The starting design is a nanobody that sits against a largely helical face of RelE, an addiction module toxin from Bacteroidota. All structures and binding effects described here are computed predictions, not laboratory measurements.

Target sequence: MSFSISTLPLFDKQAKRLAKKYPSIKNDLAELIEKLADEPEQGTALGNGFYKIRLAIASKGKGKSGGARVITYVKVAHNNVYLTSIFDKSEKSTITDKELEQIFKLVP

Starting nanobody: EVQLLESGGGEVQPGGSLRLSCAASGFTISDYSMSWYRQAPGKQREWVSVIRKSGEIRYAESVKGRFTISRDNAKNTLYLQMSSLRAEDTAVYYCVRISVTVFDGRWKLGEYWGQGTLVTVKP

Co-folded model of the target and the binder:
Amino acid sequence: MSFSISTLPLFDKQAKRLAKKYPSIKNDLAELIEKLADEPEQGTALGNGFYKIRLAIASKGKGKSGGARVITYVKVAHNNVYLTSIFDKSEKSTITDKELEQIFKLVP
Amino acid sequence: EVQLLESGGGEVQPGGSLRLSCAASGFTISDYSMSWYRQAPGKQREWVSVIRKSGEIRYAESVKGRFTISRDNAKNTLYLQMSSLRAEDTAVYYCVRISVTVFDGRWKLGEYWGQGTLVTVKP
Repeated sequence: MSFSISTLPLFDKQAKRLAKKYPSIKNDLAELIEKLADEPEQGTALGNGFYKIRLAIASKGKGKSGGARVITYVKVAHNNVYLTSIFDKSEKSTITDKELEQIFKLVP
Repeated sequence: EVQLLESGGGEVQPGGSLRLSCAASGFTISDYSMSWYRQAPGKQREWVSVIRKSGEIRYAESVKGRFTISRDNAKNTLYLQMSSLRAEDTAVYYCVRISVTVFDGRWKLGEYWGQGTLVTVKP
């Protein structure tokens, strides 16, 4: 059984905003979600089951660094991965431990 | 109708080799990421390998260097060549298609699993 992928309302709002700016974002995320189903612990571990994943944005111009970042929470015991947050690297450089604590309260 | 039919399982001695096949119907395998999973008795299913629609190939660390995933697009068939087999490789092996579609603004994960083929590595 592969991992189930869920999203938080915070992620949905952020992804919708980015999709207006970058038309490819839904397809870019679909590709990431396929990979997470097989290999859920991608990216840089942030501790306590959180990971930060670099997402290349196909509709963002060549030469722009950063792309987007996707924050995941992996519940290995339940075979669940939550997409918790997404942000444009050009607008936000990183995510803090306090932000992760607030996100954790939103995970079902 | 999507179908995945595995074959090629059997009994083999340690250090031996087997080639698993997965005949796909109802879709073109080169349009999808195709994976192998396995389940040993009393254990959870574990991912073994993937060949992505891009052609990118990845392996679980436990099989890297011993297993080779491939596909034959003309035959619409996925393969797993297994060599240097060990007792820990004893499991039912599954051919799996996992894909994500965007439907009505939401992502939907679709999974199709074959029936499985048993590989037994005997002392």

Residues are numbered sequentially along each chain, not by an antibody scheme. The binder's CDR3 loop lays Val100, Val102, Trp107 and Leu109 along the target helix spanning Lys26 to Ala37. Beside that patch, binder Ser35 and Tyr37 hydrogen-bond to target Asp38, while binder Arg52 and Arg58 form salt bridges with target Glu39. Binder Glu111 and Trp113 meet the target's N-terminus. This design is the first baseline, and mutations carry forward only when a round improves on the baseline.

## Round 1

Owing to S35V+E56L+R58L, the complex is predicted to weaken greatly. In the baseline, binder Ser35 hydrogen-bonds to target Asp38, binder Arg58 pairs with target Glu39, and binder Glu56 grazes target Lys35. The variant has no reliable placement. Hydrophobic side chains plausibly suit this charged patch poorly, though the three effects cannot be separated.

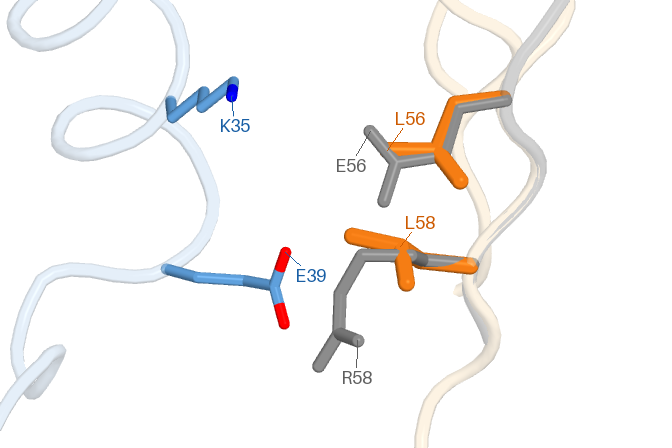
R58L and E56L are overlaid on the earlier pose near target Lys35 and Glu39, with old side chains gray, new ones orange and target residues blue. In every panel, a dashed line is a polar contact in that particular model; the text goes by what most predictions agree on, which may be fewer bonds.

## Round 2

Probably, S35R+R58G+V100L leaves the binder holding the target far less tightly, as modelled. Binder Val100 originally rests on target Ala30, Ile33 and Glu34, but the new contacts are uncertain. Leucine may crowd that spot, arginine may be too long for binder position 35, and glycine cannot keep the salt bridge to target Glu39.

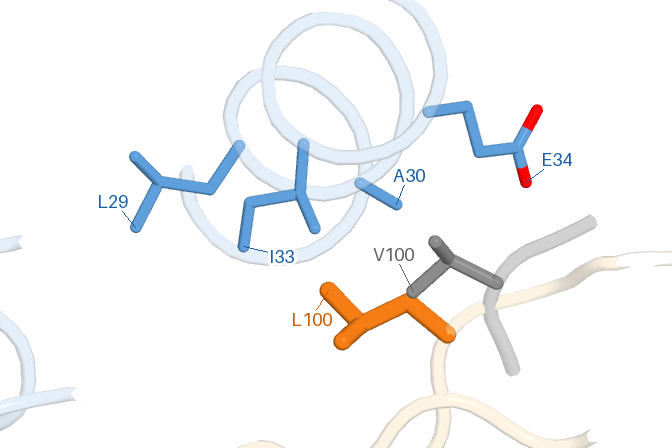
V100L is shown with target Leu29, Ala30, Ile33 and Glu34.

## Round 3

From what the model says, R52N+I98T+E111S likely diminishes binding sharply. Binder Arg52 gives up the charge that pairs with target Glu39, Ile98 becomes more polar, and Glu111, which hydrogen-bonds to target Ser2, is shortened. No dependable arrangement emerges, so the missing salt bridge is only one candidate cause.

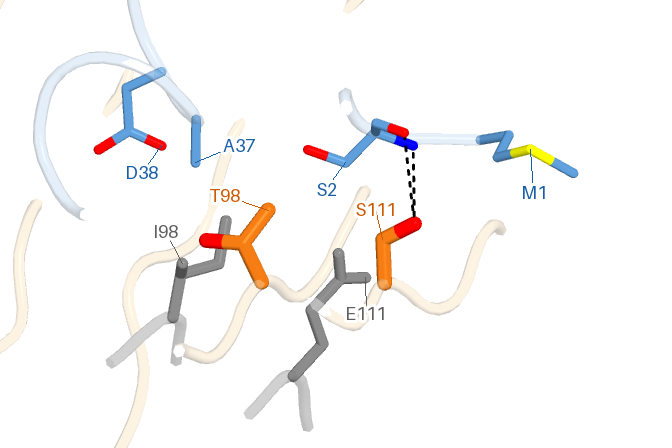
I98T and E111S are shown with target Met1, Ser2, Ala37 and Asp38.

## Round 4

Basically, W107L pushes predicted binding downward. Binder Trp107 lies against target Phe11, Lys26, Leu29, Ala30 and Ile33, and hydrogen-bonds to the backbone of that lysine. With leucine, the model cannot settle on a pose. Leucine is hydrophobic but smaller and has no side-chain donor, which suggests that greasiness alone is not enough here.

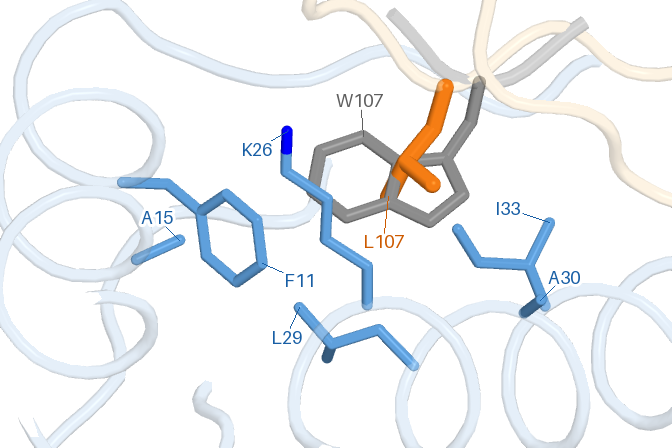
W107L is shown among target Phe11, Ala15, Lys26, Leu29, Ala30 and Ile33.

## Round 5

Owing to W107K, the modelled complex weakens severely and loses any clear geometry. The binder's broad indole ring gives way to a flexible, charged chain. Burying a charge against target Phe11, Leu29 and Ile33 should be costly, which may explain why lysine fares worse than leucine.

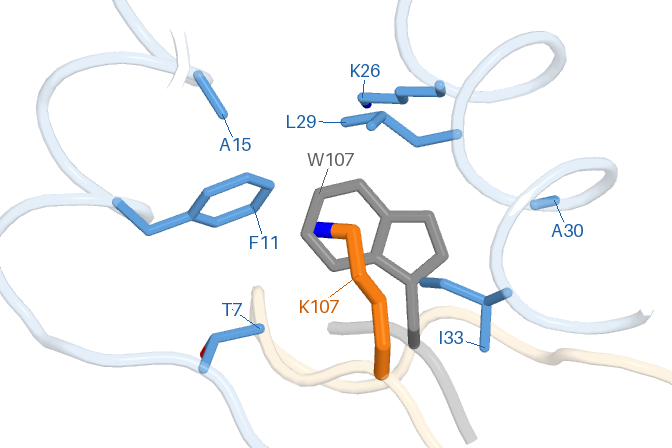
W107K is shown with target residues including Phe11, Lys26, Leu29 and Ile33.

## Round 6

V102Q+W107D+L109W probably leaves the binder with a much looser predicted grip. Binder Val102 and Leu109 normally touch target Lys26 and Ala37, at either end of the tryptophan's patch. Where their replacements sit is unclear. Losing binder Trp107 could be enough, judging by the single mutations, so little can be said about the other two.

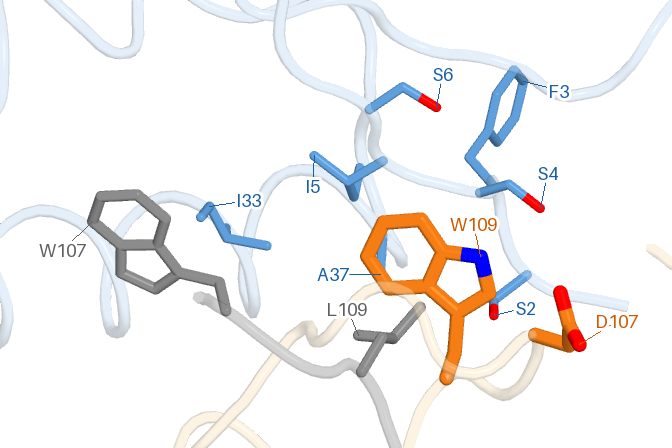
L109W and W107D are overlaid on the earlier pose, with target Ser2 through Ser6, Ile33 and Ala37.

## Round 7

According to the model, V50M+S99D+E111N likely cuts binding steeply. Binder Val50 and Ser99 only brush target Asp38 and Glu34, respectively, and binder Glu111 bonds to target Ser2. The variant cannot be placed with confidence. Methionine may crowd target Asp38, or the new aspartate may repel target Glu34, but neither is tested alone.

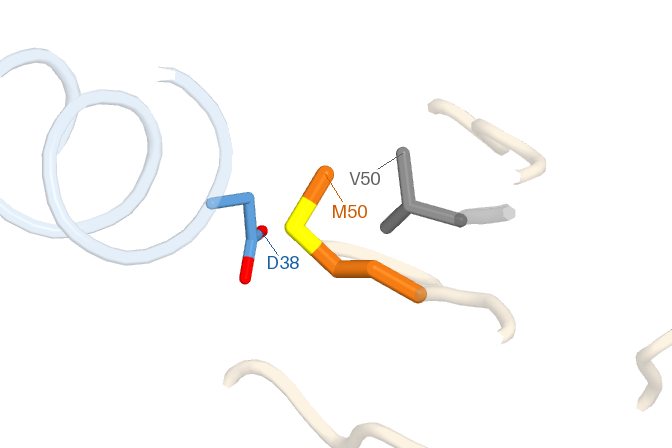
V50M is shown beside target Asp38.

## Round 8

In essence, E111D pushes computed binding upward, and it enters the baseline. Binder Asp111 keeps the charge and the hydrogen bond to target Ser2 with a side chain one carbon shorter. Around target Glu34, binder Lys53 gains a salt bridge and binder Ile98 gains packing, while binder Val100 loses a backbone hydrogen bond. The shorter link may let the nanobody seat itself more favorably against the helix.

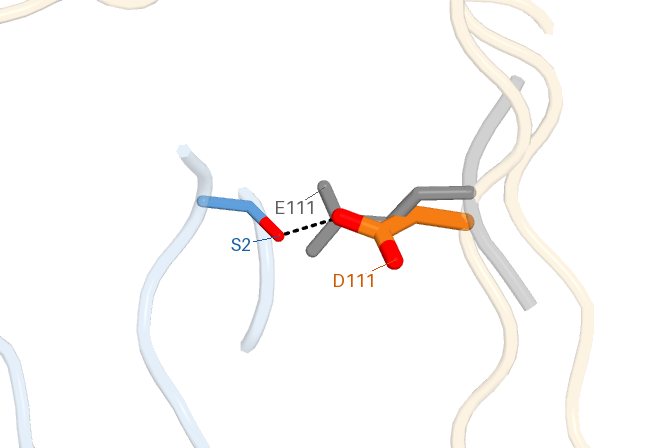
E111D is shown beside target Ser2.

## Round 9

Owing to S33Y+S99R+L109M, the complex is expected to weaken. On the binder, Tyr33 now leans on target Glu34 and Lys35, Met109 adds target Ile33 to its contacts, and Arg99 remains marginal. Target Asp38 trades its hydrogen bonds with binder Ser35 and Tyr37 for a salt bridge with binder Arg52, which also nears the like charge of target Lys35. Added packing evidently guarantees nothing, and the contacts single out no culprit.

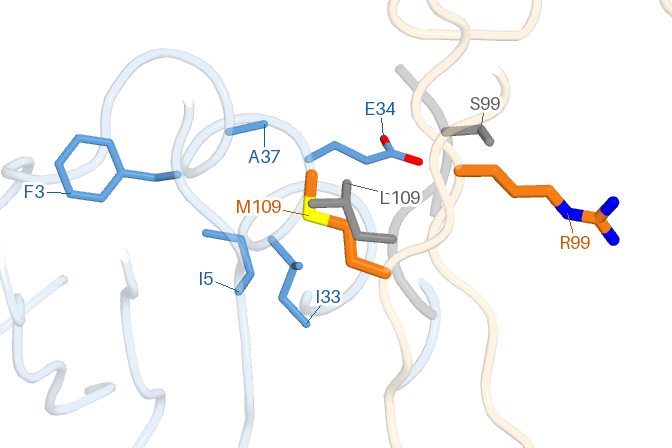
L109M and S99R are shown with target Phe3, Ile5, Ile33, Glu34 and Ala37.

## Round 10

Probably, S33Y+E56R+S99Y leaves the binder attached far less tightly in the prediction. Binder Ser33 and Ser99 both skim target Glu34, and binder Glu56 lies near target Lys35. No trustworthy pose results. Two aromatic rings may overfill the space, and the new arginine may repel the target lysine.

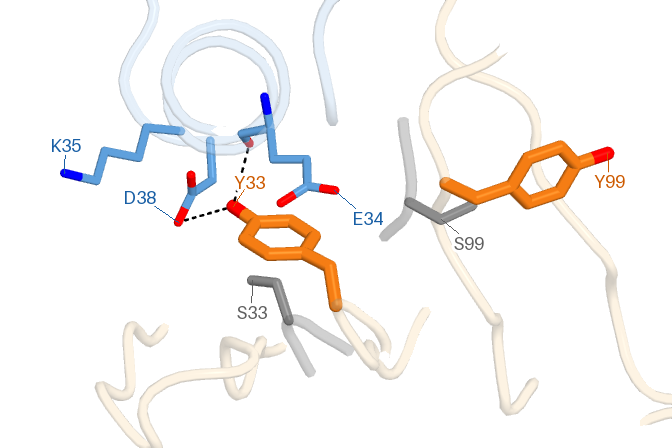
S33Y and S99Y are shown with target Glu34, Lys35 and Asp38.

## Round 11

From what the model says, I98P likely diminishes binding drastically. Binder Ile98 rests against target Glu34 near the start of CDR3, and with proline the docking becomes uncertain. Proline restricts the backbone and removes its amide hydrogen, so it may distort the loop that presents the binder's hydrophobic residues.

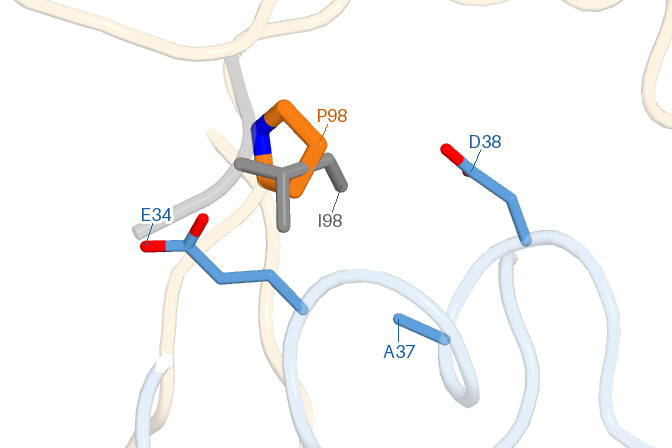
I98P is overlaid on the earlier pose near target Glu34, Ala37 and Asp38.

## Round 12

Basically, W107S sends predicted binding far downward. In this baseline, binder Trp107 covers target Ala15, Lys26, Leu29, Ala30 and Ile33. The variant finds no convincing position, presumably because a small polar serine leaves that surface uncovered. Leucine, lysine and serine together point to a need for a large hydrophobic ring.

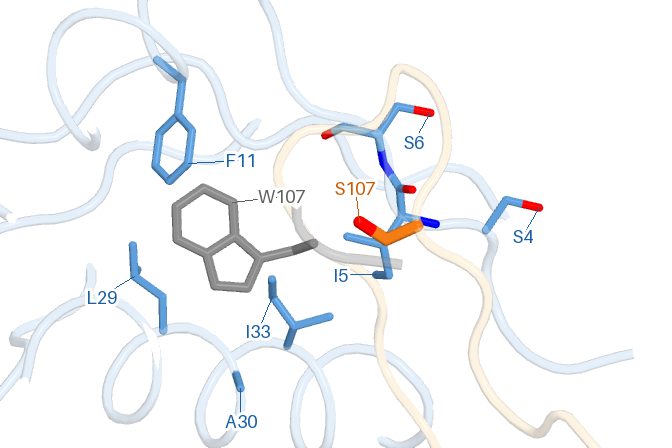
W107S is overlaid on the earlier pose, with target residues including Phe11, Leu29, Ala30 and Ile33.

## Round 13

With D31T, the modelled complex stays about as strong as before, and the mutation is not kept. Binder position 31, in CDR1, makes no lasting target contact with either side chain. Elsewhere, binder Arg58 gains packing against target Glu39 and binder Asp111 loses its bond to target Ser2, with no evident net effect.

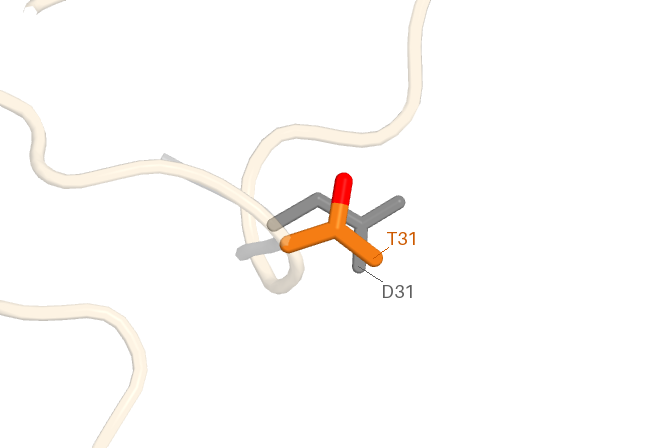
D31T is shown with no target residue close enough to draw.

## Round 14

S35G probably leaves the binder holding on much less tightly, by the model's estimate. Glycine removes the hydroxyl through which binder Ser35 bonds to target Asp38, and the pose becomes unreliable. The cause could be that missing bond, or extra flexibility and poorer packing within the nanobody itself.

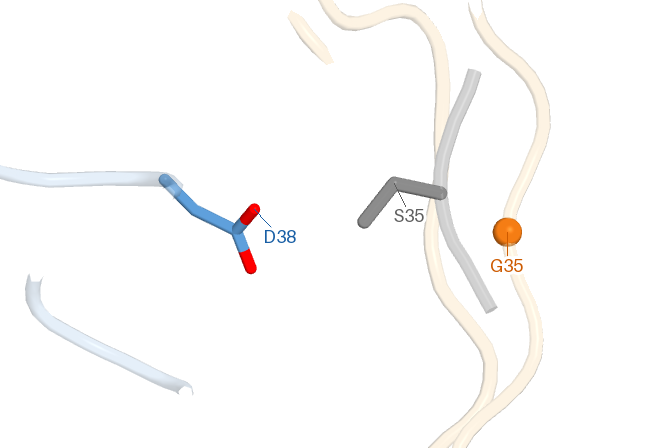
S35G is shown beside target Asp38.

## Round 15

Going by the model, V102L+K108G+D111R likely enhances binding, and all three mutations join the baseline. Binder Leu102 keeps valine's contact with target Lys26, and binder position 108 still has no steady partner. Binder Arg111 replaces the bond to target Ser2 with hydrogen bonds to the backbone of target Phe3 and Ala37. Its long, branched donor suits such bridging, an appealing explanation that no variant isolates.

Meanwhile, target Asp38 leaves binder Ser35 and Tyr37 for a hydrogen bond with binder Trp47 and a salt bridge with binder Arg52, and binder Ser33 bonds to target Glu34. The bond from binder Ser35 thus looks dispensable here, so glycine's earlier cost may be structural.

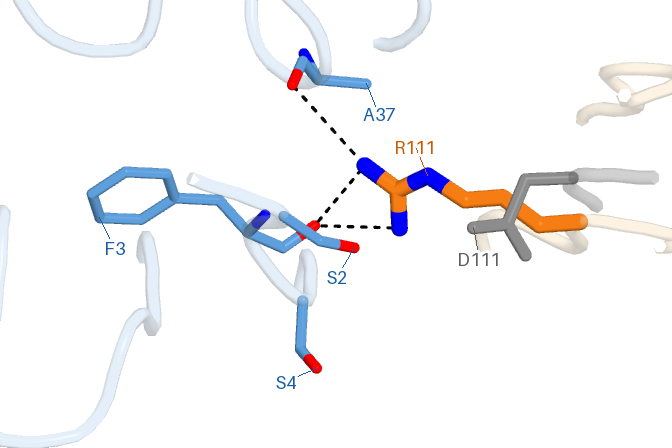
D111R is shown with target Ser2, Phe3, Ser4 and Ala37.

## Round 16

Essentially, I29L moves predicted binding nowhere, so the baseline stands. Neither isoleucine nor leucine at this binder CDR1 position steadily touches the target, and the two are similar in size and chemistry. Binder Arg111 picks up packing against target Ser2 without apparent benefit.

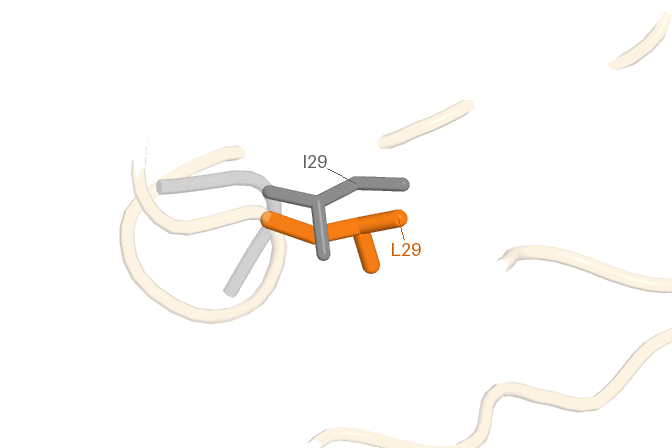
I29L is shown with no target residue near enough to include.

## Round 17

Owing to R58K+R106P+R111K, the computed complex weakens greatly, with no well-defined pose. In the baseline, binder Arg58 pairs with target Glu39, binder Arg106 grazes target Asp12, and binder Arg111 bridges two stretches of target backbone. Lysine keeps the charge but may not reproduce that bridge. Alternatively, proline may bend the loop just before binder Trp107.

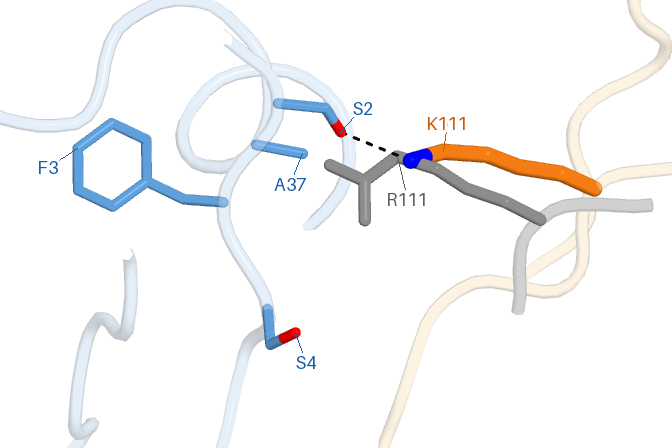
R111K is shown with target Ser2, Phe3, Ser4 and Ala37.

## Round 18

Probably, R52L+I98Q+R106N leaves the binder with far lower predicted affinity. Binder Arg52 lies along target Lys35 and pairs with target Asp38, binder Ile98 contacts target Glu34, and binder Arg106 is peripheral. The new contacts cannot be read reliably. As in round 3, binder positions 52 and 98 change together, so lost charge and lost hydrophobic packing remain entangled.

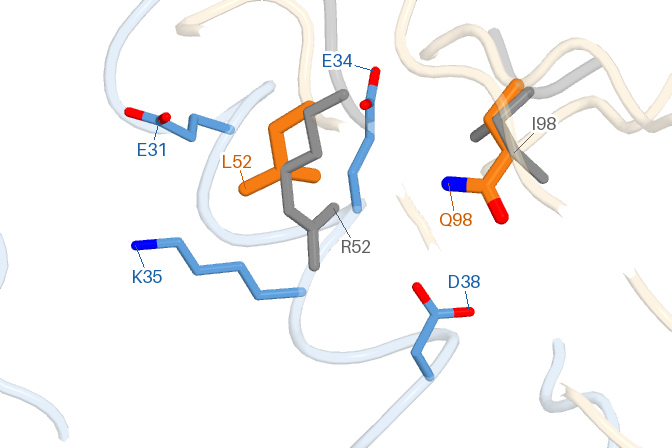
R52L and I98Q are shown with target Glu31, Glu34, Lys35 and Asp38.

## Round 19

From what the model says, S33T+V50T+R58K likely has little effect on binding, and it is not carried forward. Binder Thr33 preserves the hydrogen bond to target Glu34, and binder Thr50 adds one to target Asp38. Binder Lys58 loses the salt bridge to target Glu39, and binder Ile98 loses its packing. Gains and losses may cancel. Since R58K is tolerated here, suspicion in round 17 shifts toward R106P or R111K.

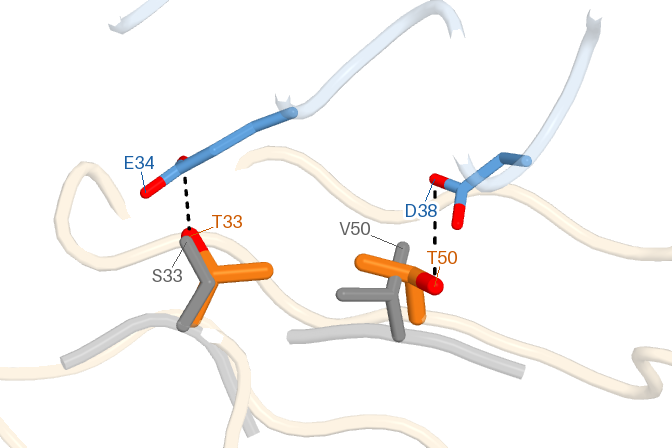
V50T and S33T are shown with target Glu34 and Asp38.

## The resulting design

The best design is the baseline set in round 15, which differs from the start by V102L+K108G+E111R. It is predicted to bind far better than the starting nanobody, with moderate confidence in its interface.

Final nanobody: EVQLLESGGGEVQPGGSLRLSCAASGFTISDYSMSWYRQAPGKQREWVSVIRKSGEIRYAESVKGRFTISRDNAKNTLYLQMSSLRAEDTAVYYCVRISVTLFDGRWGLGRYWGQGTLVTVKP

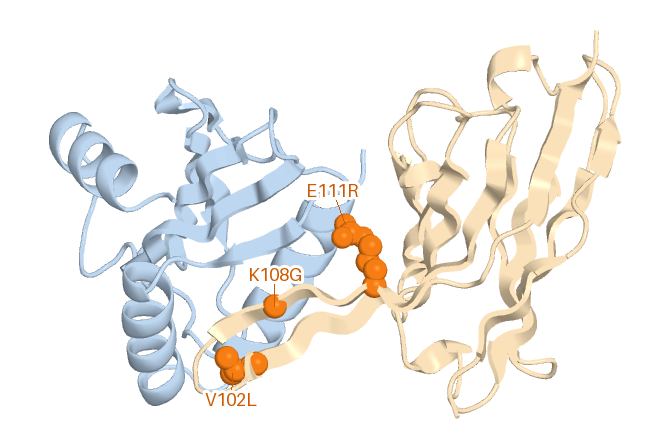
The whole final complex is shown with the target pale blue, the binder pale orange and the side chains that differ from the start as orange spheres.

## What this target wants

The predictions favor a broad hydrophobic cover for the target helix around Leu29, Ala30 and Ile33. Tryptophan at binder position 107 is the best-supported requirement, since every single replacement tried lowers predicted binding. Around it, aliphatic side chains at binder positions 98, 100, 102 and 109 extend the packing from target Lys26 to Ala37 and Ile5.

At target Glu34, Asp38 and Glu39, the predictions favor hydrogen-bond donors and positive charge. The binder supplies a small hydroxyl side chain at 33, Trp47, Arg52 and Arg58, although the last salt bridge appears negotiable. Serine is preferred at binder position 35, and valine or threonine fits at 50. At binder position 111, aspartate improves on glutamate, but the best design uses arginine to reach the backbone of target Phe3 and Ala37, a gain seen only alongside Leu102 and Gly108 in the binder.

The predictions argue most directly against shrinking or charging binder position 107, proline at 98 and glycine at 35. Less directly, because those mutations come in groups, they discourage crowding the target's acidic patch with bulky side chains or replacing its polar partners with hydrophobic ones.